The site on this DUF86 domain-containing protein from Schaalia cardiffensis posed a problem of mixed chemistry. Its largely helical surface set nonpolar side chains among arginines and aspartates, so a binder had to cover the greasy patches without stripping the charged groups of water and leaving them unpaired.

The target sequence was: MTRESVSVEELIAALNELKAQVEWIVERGHGAFVASTSEAGVLQLAASHAVIRLQAIIEDFPEGFTQNNSDLPFPLVRGMRNRMAHGYHEIDPQILWRTAERDLPDLIESLLHHLDSSQ

The starting design, a 64-residue minibinder, was: SLEEIMNMSFFEYGKVFMKEKVEEIERNGGKPSDKDYLEIYMEAEKKYKEIMKEKERLEKLLNQ

In silico complex, binder last:
């Protein structure tokens, strides 16, 4: 049994899709995101899943990529994903909002730039 | 600078914090486990929230 590697084109497509989803979440606004409503709960779940998915995409990058790009926040993304996996406790909504608003788009753009430069 | 620290995003702050803590483990001859990543992440979150509270306090003082 062989594991199939993910192409650069597949990584680019996954990153662009994730970026669009994160942008959609942010477009709902801070108030909707942090309110005591079912809508806020769904938005927070979506943002949490975006972190989980970003970690999965990073893991599909070529072997050694994260070691060779240690100026990017890969340990933090892994830790954040692990925080979400350890039970049902939510990450502080303010932290999650700041992550979705700026940090996720910035990291996704850095990864996309790297993939464009490697072609 | 102090202004740069107060304007760091969570990932900007957490990147530095995580790198320092991971390097501490490695200097002590270890390799970070998933539990280590979780614990260090939670510490970074706590510290960043303290920074945000201090930023709010200073902004209120400067606007007076």
């Amino acid at each position: 049994m062989t594991r199939e590697s993910v192409s650069v084109e597949e990584l680019i497509a996954a990153l662009n899709e994730l970026k669009a989803q994160v942008e959609w979440i942010v477009e709902r606004g801070h108030g909707a995101f942090v309110a005591s409503t079912s809508e806020a709960g769904v938005l927070q779940l979506a943002a949490s899943h975006a972190v989980i998915r970003l970690q999965a995409i990073i893991e599909d990058f070529p072997e050694g990529f994260t070691q060779n790009n240690s100026d990017l926040p890969f340990p933090l993304v892994r830790g954040m994903r692990n925080r979400m996996a350890h039970g049902y406790h939510e990450i502080d909504p303010q932290i999650l909002w700041r992550t979705a608003e700026r940090d996720l788009p910035d990291l996704i753009e850095s990864l996309l730039h790297h993939l464009d430069s490697s072609q | 600078s102090l202004e740069e620290i107060m304007n760091m995003s969570f990932f900007e702050y957490g990147k530095v914090f995580m790198k320092e803590k991971v390097e501490e483990i490695e200097r002590n001859g270890g390799k970070p486990s998933d539990k280590d990543y979780l614990e260090i992440y939670m510490e970074a979150e706590k510290k960043y929230k303290e920074i945000m509270k201090e930023k709010e306090r200073l902004e209120k003082l400067l606007n007076q």

All structures and binding effects described here were predicted by a model, and none was measured.

At the start, the binder's second helix laid F11 among nonpolar target residues, including L76, V77 and M80, while its third helix ran past target R78, N82, R83 and I95. A script chose the substitutions, and each design was made from the running best and compared with it.

The first design carried S9G, in the loop before the second helix, where the serine had rested against target R102 and hydrogen-bonded to D103. This binder was predicted to bind more weakly than the running best. Glycine only grazed target R98 and D103, so the loss of the serine's contacts was the likely cost.

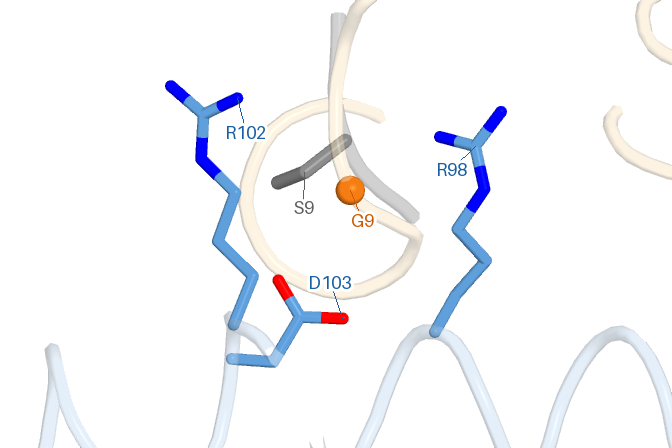
Binder S9G is shown near target R98, R102 and D103, with the old side chain gray, the new one orange and target residues blue. Only one of the repeated predictions is pictured each time, with dashes for its possible hydrogen bonds; the text goes by what most predictions agree on, which may be fewer bonds.

Y41I/K49Y/M52R altered the third helix. Binder Y41 had touched target L76, G79, M80 and R83, K49 had met I95 and formed a salt bridge with D92, and M52 had brushed R98. Predicted binding trailed that of the running best by a wide margin. Isoleucine kept the tyrosine's partners, but the salt bridge vanished and R52 made no lasting contact. The smaller side chain or the lost charge pair could each have contributed.

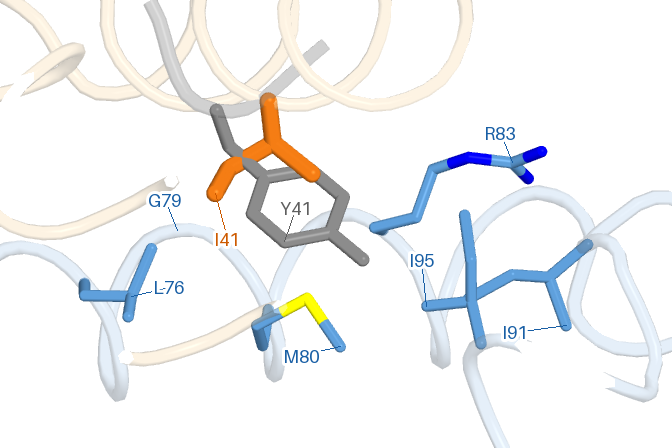
Binder Y41I is shown with target L76, G79, M80 and R83.

F11D/D34S/Y41N changed both contacting helices. Binder F11 had nestled among target P73, L76, V77, M80, T99, D103 and L104, D34 had bonded to R78 and N82, and Y41 had covered the surface around G79. These substitutions were predicted to reduce affinity greatly. The model could no longer place the binder reliably, plausibly because small polar groups had replaced rings on a nonpolar surface.

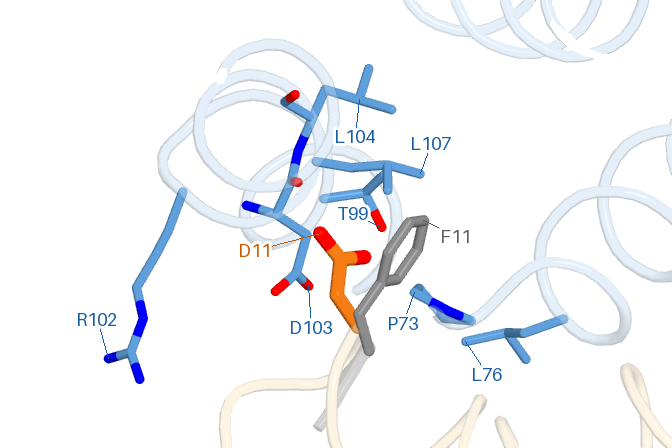
Binder F11D is overlaid on the earlier pose, near target P73, L76, T99 and D103.

F11A/K15S/M18V shortened side chains along the second helix. Beside F11, binder K15 had touched target L72 and P73 and hydrogen-bonded to the D71 backbone, while M18 had covered P75 and L76. Versus the running best, this variant was predicted to be much the weaker binder. No dependable arrangement emerged, which suggested that too much packing surface had been removed.

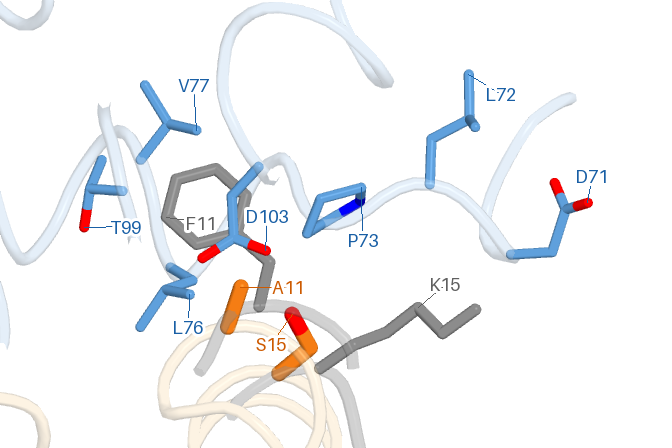
Binder F11A and K15S are shown with target D71, P73, L76 and V77.

I5E/S9G/I25V combined the replacement of S9, the partner of target R102 and D103, with substitutions in the first and second helices at positions lacking stable target contacts. The model expected binding to rise, and this design became the running best. Binder E5 and V25 stayed off the target and G9 only skimmed it, but backbone hydrogen bonds appeared from binder N7 to target R102 and from binder E12 to target D103. Since S9G alone had been unfavorable, I5E, I25V or both presumably helped, perhaps by adjusting how the helices sat.

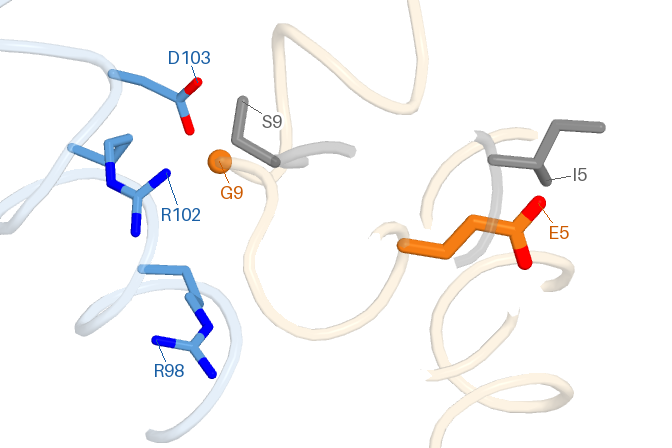
Binder S9G and I5E are shown with target R98, R102 and D103.

K53E reversed a charge on the third helix, where the lysine had no persistent target partner. The computed verdict was improved binding, and I5E/S9G/I25V/K53E was carried forward. The glutamate had no partner either, yet binder M8 gained a backbone hydrogen bond to target R98, and binder I40 and Y48 met target P75 and R98, respectively, while some other contacts lapsed. A more negative binder may have suited this arginine-rich site, although no direct contact established that.

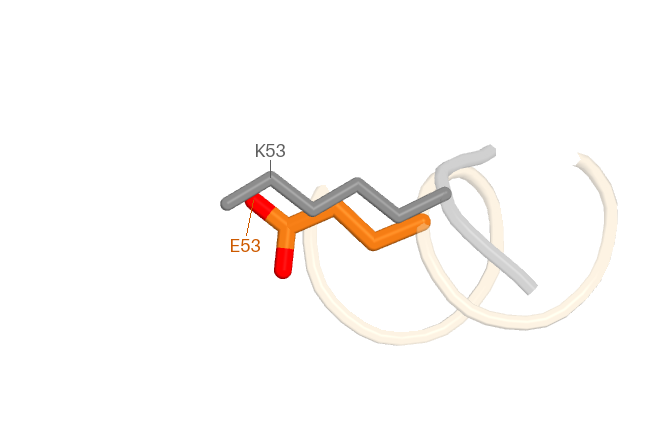
Binder K53E is shown, with no target residue close enough to be drawn.

The next design carried E45L, replacing a third-helix glutamate that had leaned on target I95. This binder was predicted to bind far more weakly than the running best. Leucine still touched I95, and binder K49 paired with target D92, although binder I40 left target P75. These contacts did not explain so large a decline, but the missing negative charge may have mattered.

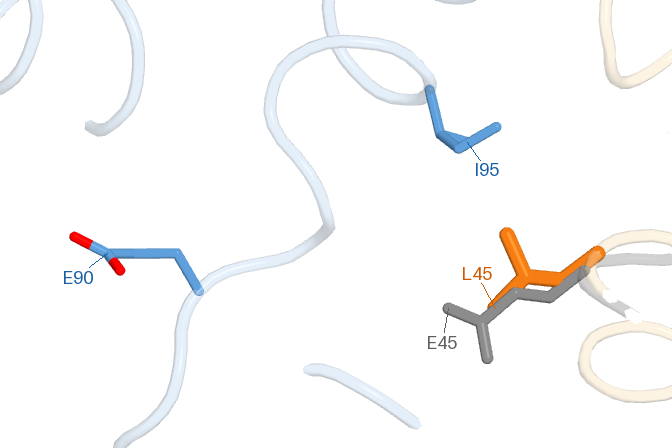
Binder E45L is shown with target E90 and I95.

M18L/A44I/Y48L introduced branched nonpolar side chains. Binder M18 had covered target P73, P75 and L76, A44 had grazed L76, and Y48 had lain against I95 and R98. Modelled binding fell far short of that of the running best. L18 lost target P73, L48 lost target I95, and I44 added little, while binder V22 and I40 lost their hold on target P75. Shape apparently mattered as well as hydrophobicity.

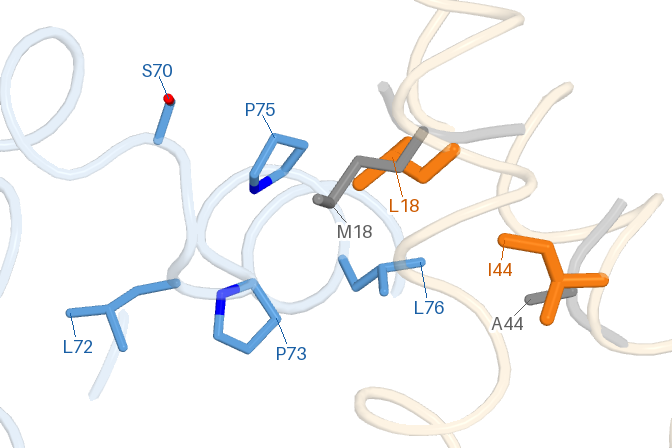
Binder M18L and A44I are shown with target P73, P75 and L76.

E26Q neutralized a second-helix glutamate that had only brushed target Q67. Compared with the running best, it was predicted to preserve affinity, and it was not kept. Glutamine made no regular contact, consistent with a peripheral position whose charge contributed little.

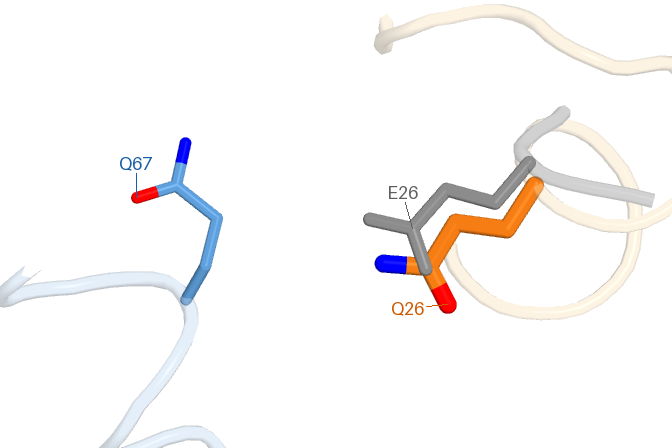
Binder E26Q is shown with target Q67.

G9A added a methyl group to the loop residue that had skimmed target R98, R102 and D103. Versus the running best, this variant was expected to be a far weaker binder. Its position on the target became uncertain. The loop may by then have depended on a backbone shape favorable to glycine, but any such need was specific to this background, since serine had been preferred in the starting design.

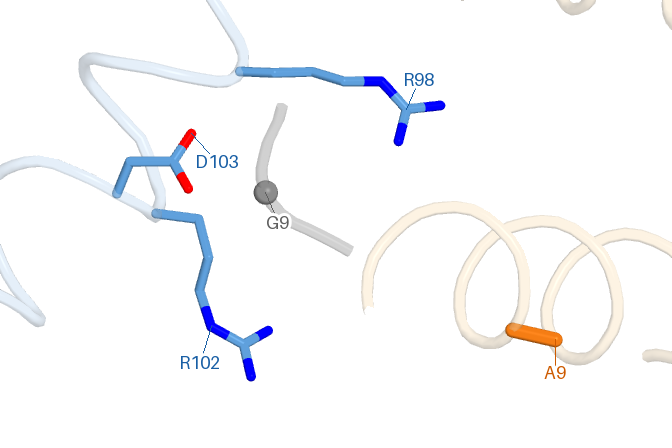
Binder G9A is overlaid on the earlier pose, near target R98, R102 and D103.

In F10M/Y37W/M42T, binder F10 had touched target I95 and bonded through its backbone to D103, Y37 had covered P75 and R78, and M42 had met R83. The model expected binding to fall steeply. Tryptophan retained the tyrosine's partners, but M10 kept only the backbone bond and T42 no longer reached target R83. Lost packing at either position was a plausible cause.

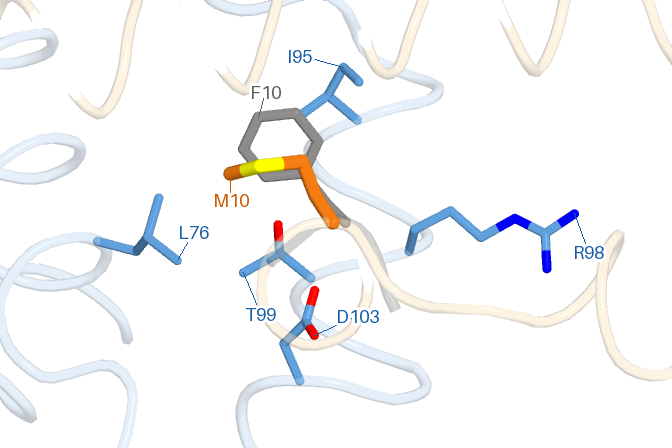
Binder F10M is shown with target L76, I95, T99 and D103.

M6K/G9S/Y41L restored the loop serine and replaced binder M6, whose backbone had bonded to target R98, and binder Y41, which had touched target G79, M80, R83 and I91. The computed verdict was greatly worsened binding. Serine recovered its contacts with target R102 and D103, but the backbone bonds from binder positions 6 and 8 to R98 disappeared, and leucine missed target I91. Those losses may have outweighed the recovery.

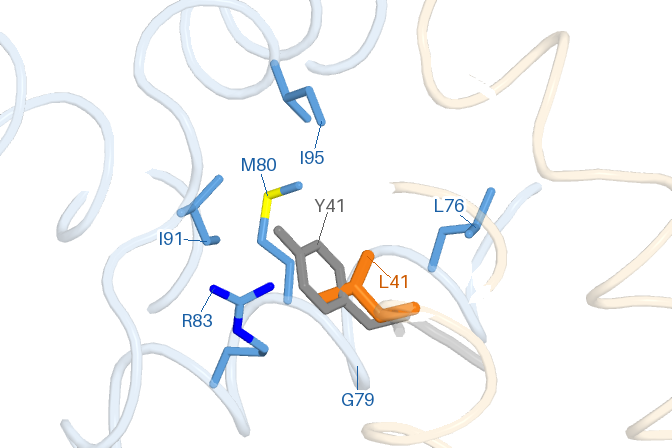
Binder Y41L is shown with target G79, M80, R83 and I91.

Another design carried G9V/F10Y/L38F, enlarging the loop glycine near target R102, the phenylalanine against target I95 and the leucine against target R83. This binder was predicted to bind much more weakly than the running best. The model found no convincing placement. Valine was a reasonable suspect after the G9A result, but the other substitutions could not be cleared.

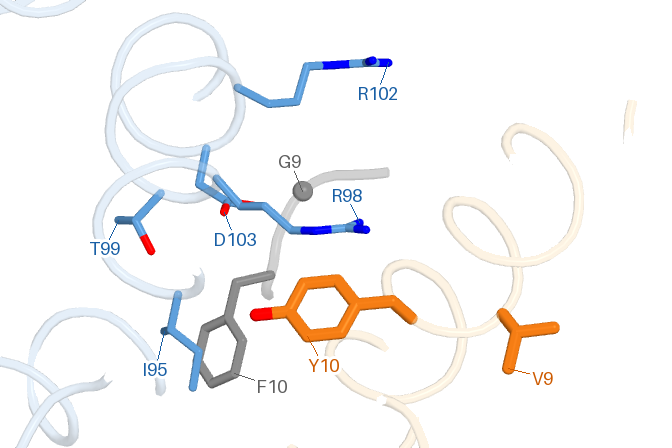
Binder F10Y and G9V are overlaid on the earlier pose, near target I95, R98, R102 and D103.

I40F put a ring on the third helix where isoleucine had fitted against target P75 and L76. Predicted binding trailed that of the running best. Phenylalanine found no steady partner, and despite some gains elsewhere, the backbone bonds from binder M6, N7 and M8 to target R98 and R102 were lost. The ring probably fitted poorly and altered the seating of the binder.

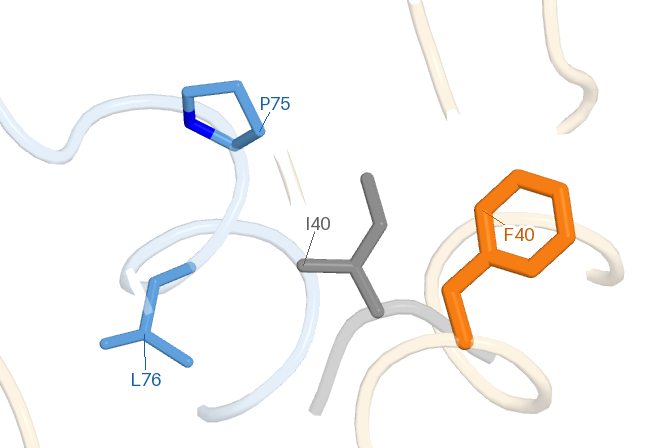
Binder I40F is shown with target P75 and L76.

In F11Y/K19Y/E45W, binder F11 had occupied the patch around target L76 and V77, K19 had formed a salt bridge with D71, and E45 had touched I95. The combination was predicted to reduce affinity sharply. No trustworthy complex was obtained, so a buried hydroxyl, a lost salt bridge and the replacement of E45 all remained possible explanations.

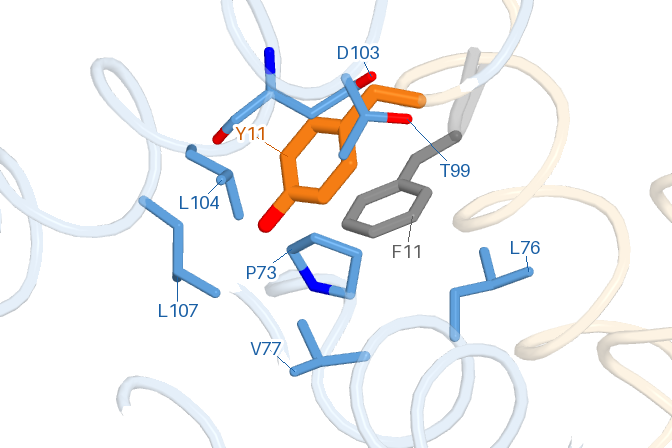
Binder F11Y is overlaid on the earlier pose, near target P73, L76, V77 and T99.

F11Y/D34E/I40Y made the same substitution at F11 while changing binder D34, the partner of target R78 and N82, and binder I40, the partner of target P75 and L76. Versus the running best, this variant was modelled as much the weaker binder. The binder shifted, Y11 lost target V77, M80 and T99, and Y40 made no lasting contact. E34 kept its partners and added a salt bridge to target R81, so the tyrosines seemed the likelier cause, although neither was tested alone.

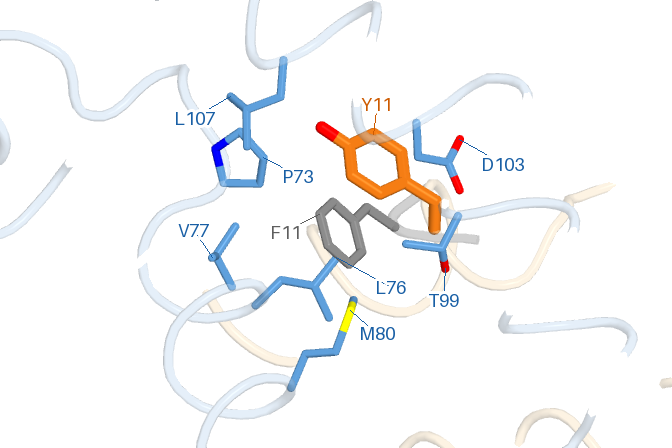
Binder F11Y is shown with target P73, L76, V77, M80 and T99.

E26A trimmed the glutamate that had lightly touched target Q67. The model expected binding to hold, and the running best was retained. Alanine did not engage the target, and binder M6 lost its backbone bond to target R98 without evident cost. As with E26Q, the carboxylate appeared dispensable.

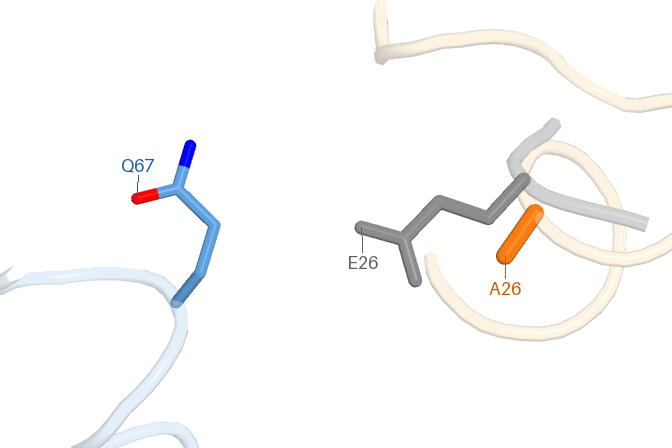
Binder E26A is shown with target Q67.

K31L replaced a lysine in the loop before the third helix, where it had made glancing contact with target E63 and Q67. The computed verdict was steady binding, and the substitution was not adopted. Leucine grazed only Q67, and binder M42 slipped off target R83. This loop position probably lay too near the edge to matter much.

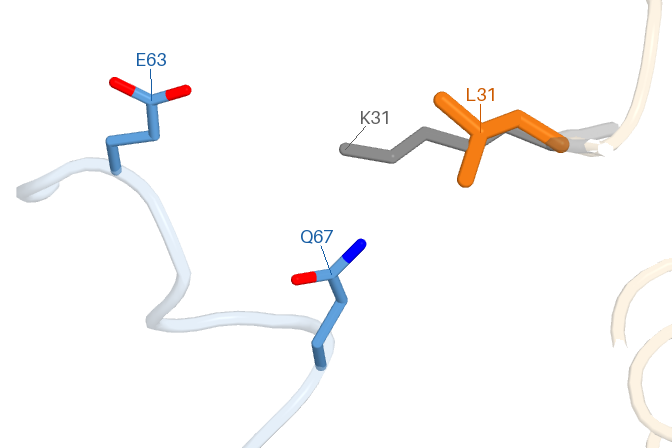
Binder K31L is shown with target E63 and Q67.

The best design overall was I5E/S9G/I25V/K53E, which was predicted to bind far better than the starting design and had a confidently modelled interface.

Its sequence was: SLEEEMNMGFFEYGKVFMKEKVEEVERNGGKPSDKDYLEIYMEAEKKYKEIMEEKERLEKLLNQ

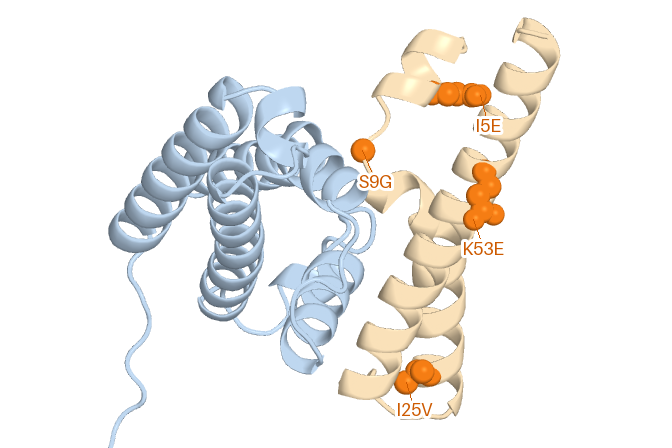
The whole final complex is shown with the target pale blue, the binder pale orange and the side chains that differ from the start as orange spheres.

The predictions favored closely fitted nonpolar side chains at the center of the site. Binder F11 lay among target P73, L76, V77, M80 and T99, binder M18 and I40 covered target P75 and L76, and binder Y41 spanned target G79, M80, R83 and I91. The rings of binder F10 and Y48 met target I95. Designs that shrank, reshaped or added polarity to these residues fared worse, although only I40F was examined alone.

Around that center, the predictions favored polar partners for the target's charges: an acid at binder position 34 for target R78 and N82, a lysine at position 19 for target D71, and the backbone of positions 6 to 8 for target R98 and R102. They also favored glutamate over leucine at binder position 45 and over lysine at position 53, while positions 26 and 31 tolerated the substitutions tried. The clearest things to avoid were a bulky ring at position 40, a nonpolar replacement for E45 and, once the other retained substitutions were present, a side chain at position 9.